The target is a CBS domain-containing protein from Nitrospinota, or possibly one domain of it: MPYIGEVASPAPTLDHQTSSFDATEELILLGQDHAFVKRDDRVIGVACLDNLLEKYKSGDISETSVAEFMEPLIFIKEFECRAKATELMLTNNVEYIAVTNRAGDFVGIASLKQLEKESY

The starting binder is a nanobody, numbered sequentially along its chain: QVQLQESGGGLVQAGGSLRLSCAASGRTDSIRIMGWFRQAPGKEREFVAAIRRSDGRTNYADSVKGRFTISRDNAKNTVYLQMNSLKPEDTAVYYCAANSPFSSGSYYDYWGQGTQVTVSS

The site is mostly helical. It offers an acidic patch (Asp22, Glu25, Glu26), nonpolar and aromatic side chains (Phe21, Ile28, Leu29, Leu30, Leu49, Leu53, Tyr56), and further charges at Asp33 and Lys57. The nanobody meets it with its binding loops, CDR1, CDR2 and CDR3. All structures and effects on binding described here are computed predictions, not laboratory measurements. Each candidate makes replacements in the working design, the best nanobody so far.

With Arg32 to Leu, Ile33 to Val, Ser106 to Arg and Asp109 to Met, does the nanobody hold onto the target as well as before?

Result: No, its predicted hold is far weaker, and no reliable pose emerges. Arg32 and Asp109 originally form salt bridges with target Glu25 and Lys57, Ile33 rests against target Glu25, Ile28 and Leu29, and the Ser106 backbone hydrogen-bonds to Lys57. Losing the bridges is a plausible cause, though no replacement is tested alone.

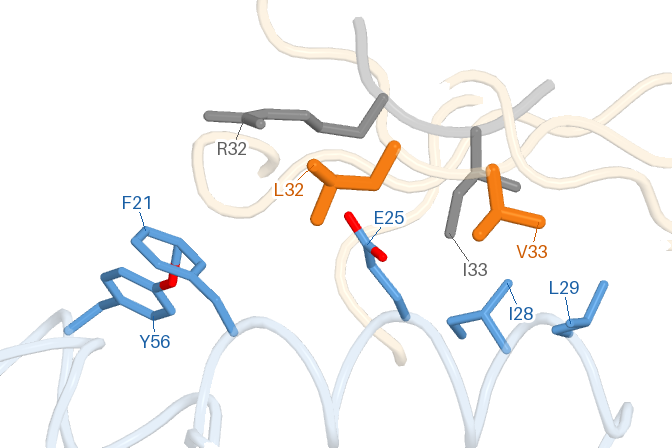
Ile33 to Val and Arg32 to Leu, with old side chains gray, new ones orange and target residues, including Glu25, Ile28 and Leu29, blue. In every panel, a dashed line is a polar contact in that particular model; the text follows the consensus of the predictions, so the two can differ.

Would dropping Thr58 to Trp from the panel mean missing a better binder?

Result: No, modelled binding is about the same. This CDR2 threonine has no consistent target contact, and even tryptophan only grazes target Leu29. The starting design stays.

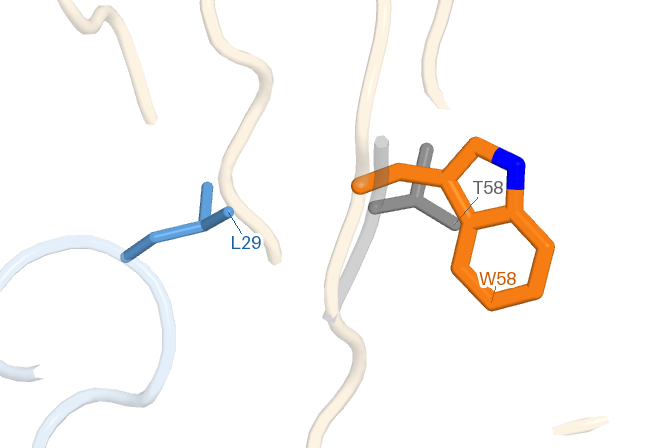
Thr58 to Trp beside target Leu29.

Is the Asn99 to Phe candidate a stronger binder?

Result: Yes, it is predicted to be stronger and becomes the working design. In CDR3, Asn99 touches target Ile28 and hydrogen-bonds to Tyr56. Phenylalanine gives up that bond but lies against Ile28, Leu53 and Tyr56, while binder Tyr107 also gains contact with Ile28. A nonpolar ring appears to suit this greasy surface better than a small amide.

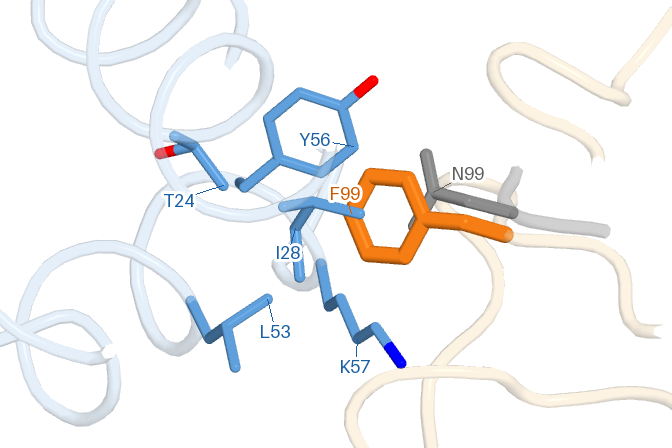
Asn99 to Phe among target Ile28, Leu53 and Tyr56.

With Ile33 to Val, Asp55 to Asn, Phe102 to Tyr and Tyr107 to Arg, does the nanobody hold on as well as before?

Result: Yes, and it is predicted to hold better, so all four carry forward. Tyr107 contacts target Ile28, Leu49 and Leu53 and hydrogen-bonds to Asp50. Arginine keeps Ile28 and Leu49 and forms salt bridges with target Asp33 and Asp50. Val33 loses target Leu29, position 55 stays out of steady contact, and Tyr102 merely brushes target Tyr56. Elsewhere, binder Arg52 gains a bridge to target Glu26, and binder Phe99 reaches target Thr24. The added charge pairing may explain the gain, but credit belongs to the group.

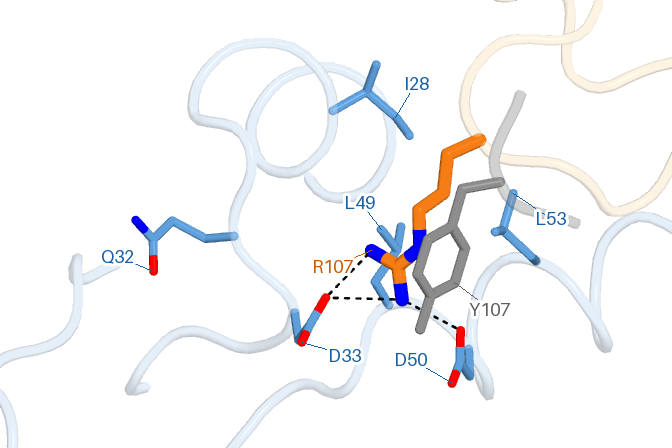
Tyr107 to Arg near target Ile28, Asp33, Leu49 and Asp50.

Would leaving out the candidate with Arg52 to Asn and Tyr102 to Val mean missing a better binder?

Result: No, it is expected to bind about the same and is not adopted. In CDR2, Arg52 pairs with target Asp22, Glu25 and Glu26, whereas asparagine only hydrogen-bonds to Glu25. Position 102 loses its faint touch on target Tyr56, and binder Val33 regains target Leu29. The contacts do not explain why losing the salt bridges costs so little.

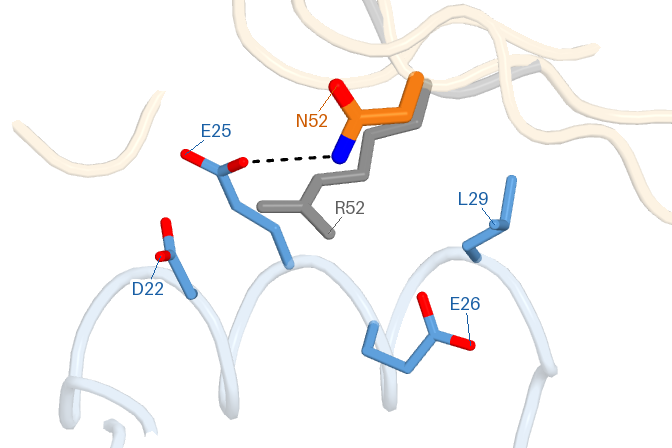
Arg52 to Asn facing target Asp22, Glu25, Glu26 and Leu29.

Do Ile51 to Leu, Thr58 to Met, Phe99 to Leu and Arg107 to Tyr make a stronger binder?

Result: No, predicted binding is far weaker, with no dependable pose. Positions 51 and 58 only skim target Leu29 beforehand. The likelier causes are losing the Phe99 ring against target Thr24, Ile28 and Leu53, and the Arg107 charge beside target Asp33 and Asp50.

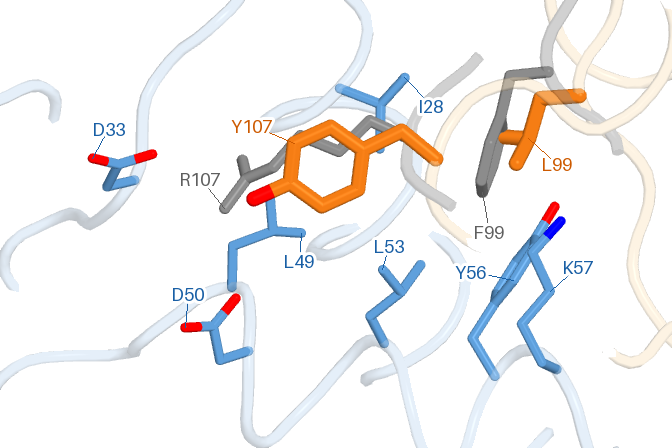
Arg107 to Tyr and Phe99 to Leu with target Ile28, Asp33, Asp50 and Leu53.

Does the nanobody keep its hold with Arg32 to Val, Asn59 to Phe, Pro101 to Arg and Gly105 to Leu?

Result: No, the modelled hold is much poorer, and the binder cannot be placed with confidence. Valine cannot keep Arg32's bridge to target Glu25, and phenylalanine lacks the amide with which Asn59 hydrogen-bonds to the backbone of target Leu29. In the working design, Pro101 rests on target Tyr56 and Gly105 skirts target Leu53 and Lys57. Any of the four could contribute.

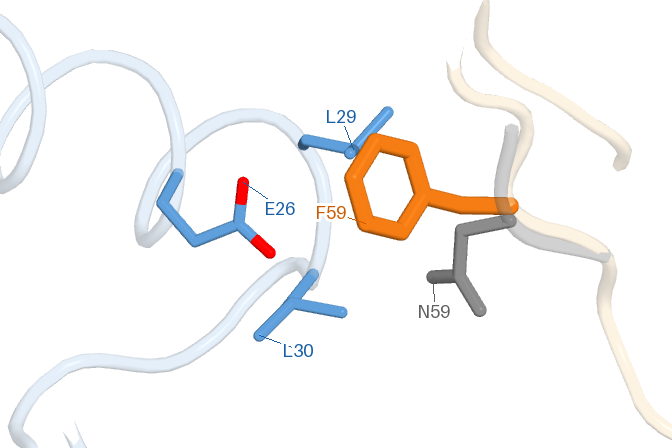
Asn59 to Phe, overlaid on the working design's pose, near target Glu26, Leu29 and Leu30.

Would skipping the combination of Phe99 to Asp and Pro101 to Arg mean missing a better binder?

Result: No, computed binding falls steeply, leaving no trustworthy pose. Aspartate puts a negative charge where the ring meets target Ile28 and Leu53, which is probably costly. Replacing the rigid proline at target Tyr56 may also matter.

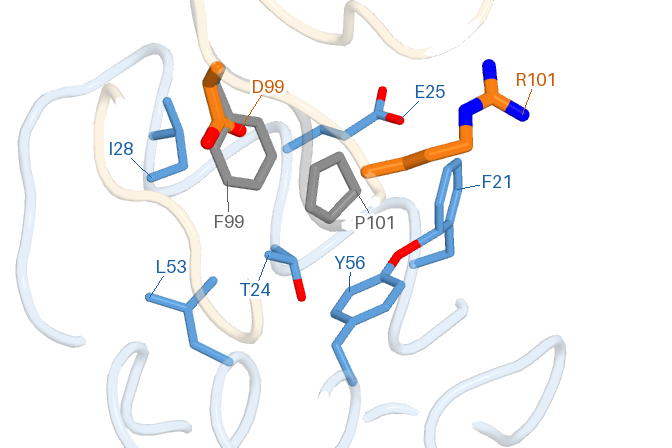
Phe99 to Asp and Pro101 to Arg, overlaid on the working design's pose, with target Phe21, Ile28, Leu53 and Tyr56.

Is the candidate with Thr58 to Asn and Gly105 to His a stronger binder?

Result: No, it is predicted to bind about as well, so the working design stands. Position 58 still just grazes target Leu29. Histidine settles against target Glu54 and Lys57, where glycine makes little contact, yet the extra surface brings no evident benefit.

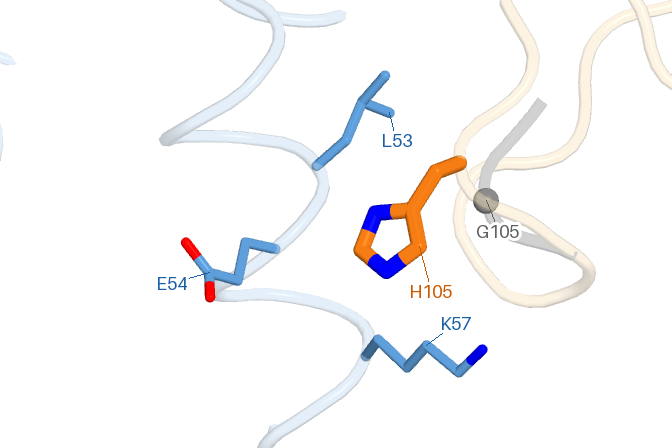
Gly105 to His beside target Leu53, Glu54 and Lys57.

With Arg57 to Lys and Tyr108 to Gln, does the nanobody hold on as well as before?

Result: No, its predicted hold is far weaker, and the pose changes. Binder Arg57 pairs with target Glu26, but the new lysine pairs with target Asp33 and Asp50. Gln108 loses the tyrosine's contact with target Ile28. Conserving charge at binder position 57 is not enough to preserve the arrangement when that ring goes too.

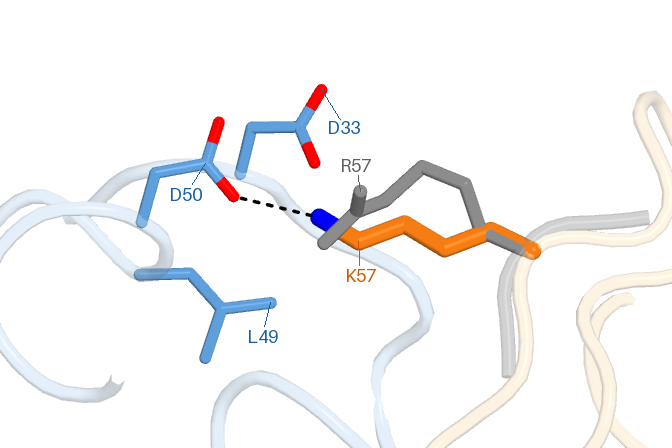
Arg57 to Lys, with the earlier binder overlaid on the new pose, near target Asp33, Leu49 and Asp50.

Would dropping the candidate with Ala50 to Gly and Pro101 to Arg mean missing a better binder?

Result: Yes, it is predicted to bind better and becomes the working design. Arg101 keeps proline's contact with target Tyr56 and adds Phe21, plausibly because its long side chain can lie along aromatic rings. Position 50 remains in marginal contact with target Leu29. Binder Val33, Arg57 and Phe99 gain packing against target Leu29, Glu26 and Lys57, respectively. Neither replacement earns sole credit, but Arg101 is evidently tolerated here, suggesting that its companions drive the earlier losses.

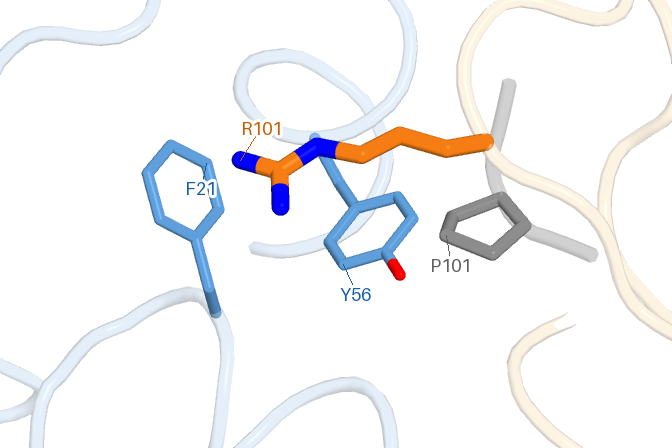
Pro101 to Arg beside target Phe21 and Tyr56.

Do Val33 to Ile and Ser103 to Gly give a stronger binder?

Result: No, computed binding is about equal, and neither is kept. Both residues at position 33 contact target Glu25, Ile28 and Leu29. Gly103 replaces serine's hydrogen bond to target Lys57 with one from its backbone. Binder Arg52 and Arg101 lose packing against target Leu29 and Phe21, respectively, at no clear cost.

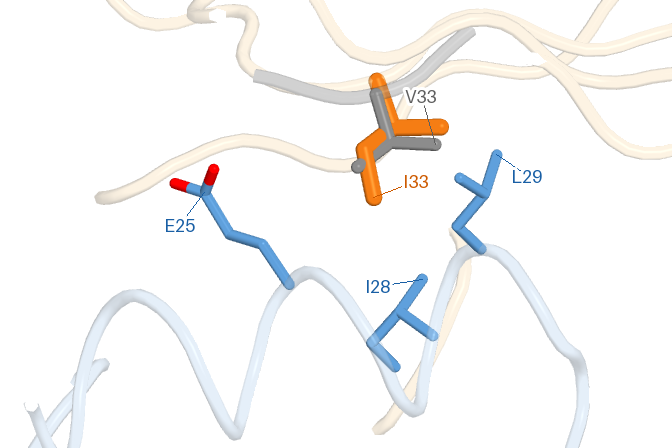
Val33 to Ile with target Glu25, Ile28 and Leu29.

Does the Ser103 to Glu candidate hold onto the target as well as before?

Result: No, it is expected to hold less well. Serine hydrogen-bonds to target Lys57, while glutamate hardly reaches it despite the opposite charge. Since glycine also keeps a bond here, a compact residue probably fits the local geometry better.

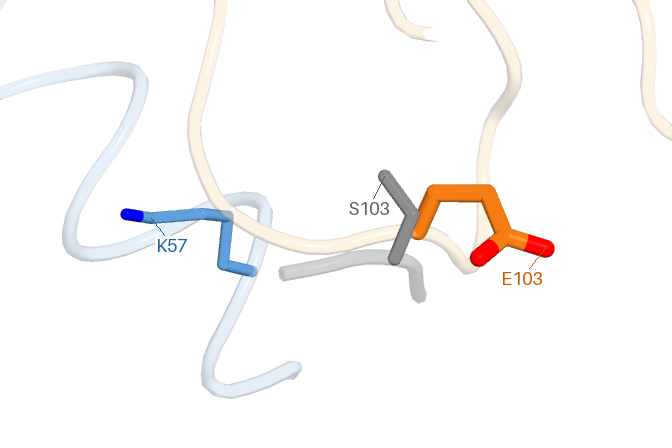
Ser103 to Glu beside target Lys57.

Would omitting the candidate with Phe99 to Met and Asp109 to Thr mean missing a better binder?

Result: No, predicted binding declines sharply, and the pose is uncertain. Flexible methionine replaces the ring lying against target Ile28, Leu53, Tyr56 and Lys57, and neutral threonine cannot reproduce Asp109's salt bridge to Lys57. Either loss, or both, could be responsible.

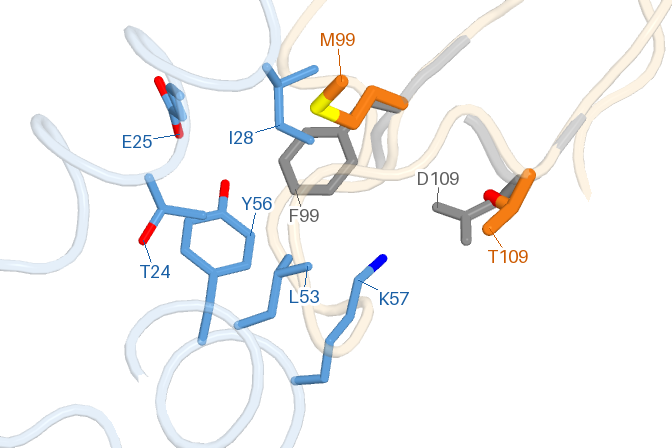
Phe99 to Met and Asp109 to Thr, overlaid on the working design's pose, with target Ile28, Leu53, Tyr56 and Lys57.

Is the Gly50 to Ser candidate a stronger binder?

Result: No, it is modelled as far weaker, without a credible pose. Gly50 only brushes target Leu29, so direct contacts do not explain this. Earlier designs tolerate alanine, so serine's hydroxyl may disturb the binder's local packing.

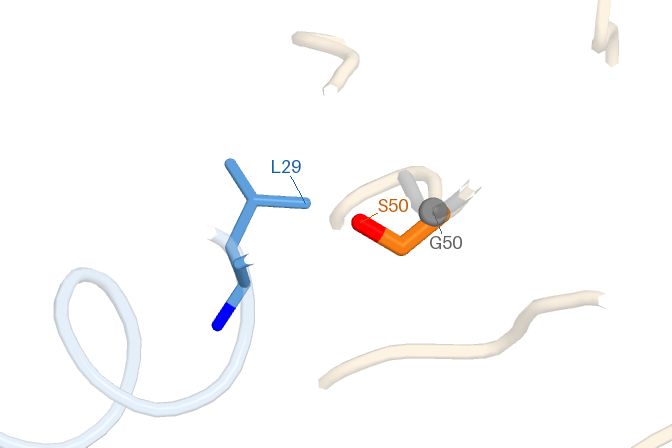
Gly50 to Ser, overlaid on the working design's pose, near target Leu29.

The best design overall carries Ile33 to Val, Ala50 to Gly, Asp55 to Asn, Asn99 to Phe, Pro101 to Arg, Phe102 to Tyr and Tyr107 to Arg. It is predicted to bind far better than the start, with moderate confidence in its interface.

Its sequence is: QVQLQESGGGLVQAGGSLRLSCAASGRTDSIRVMGWFRQAPGKEREFVAGIRRSNGRTNYADSVKGRFTISRDNAKNTVYLQMNSLKPEDTAVYYCAAFSRYSSGSRYDYWGQGTQVTVSS

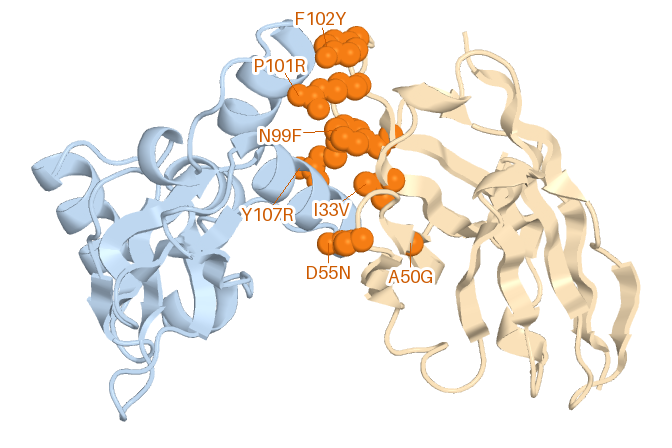
The whole final complex, with the target pale blue, the binder pale orange and side chains that differ from the start as orange spheres.

What does this target want from a binder?

The predictions favor nonpolar packing surrounded by complementary charges. The clearest preference is phenylalanine at binder position 99, against target Ile28, Leu53 and Tyr56. Binder Tyr108 and valine or isoleucine at 33 also cover Ile28, while binder Asn59 bonds to the target backbone. Arginine is favored at 107, by target Asp33, and at 101, by target Phe21 and Tyr56, though each arrives with other replacements.

Binder Arg32, Arg52 and Arg57 face the acidic patch, with Arg52 apparently replaceable. Target Lys57 is met by binder Asp109, the Ser100 backbone and a small residue at 103.

The predictions disfavor serine at binder position 50 and glutamate at 103, along with combinations that remove Phe99, Tyr108, Arg32 or Asp109. Extra bulk at 58 or 105 brings no predicted gain.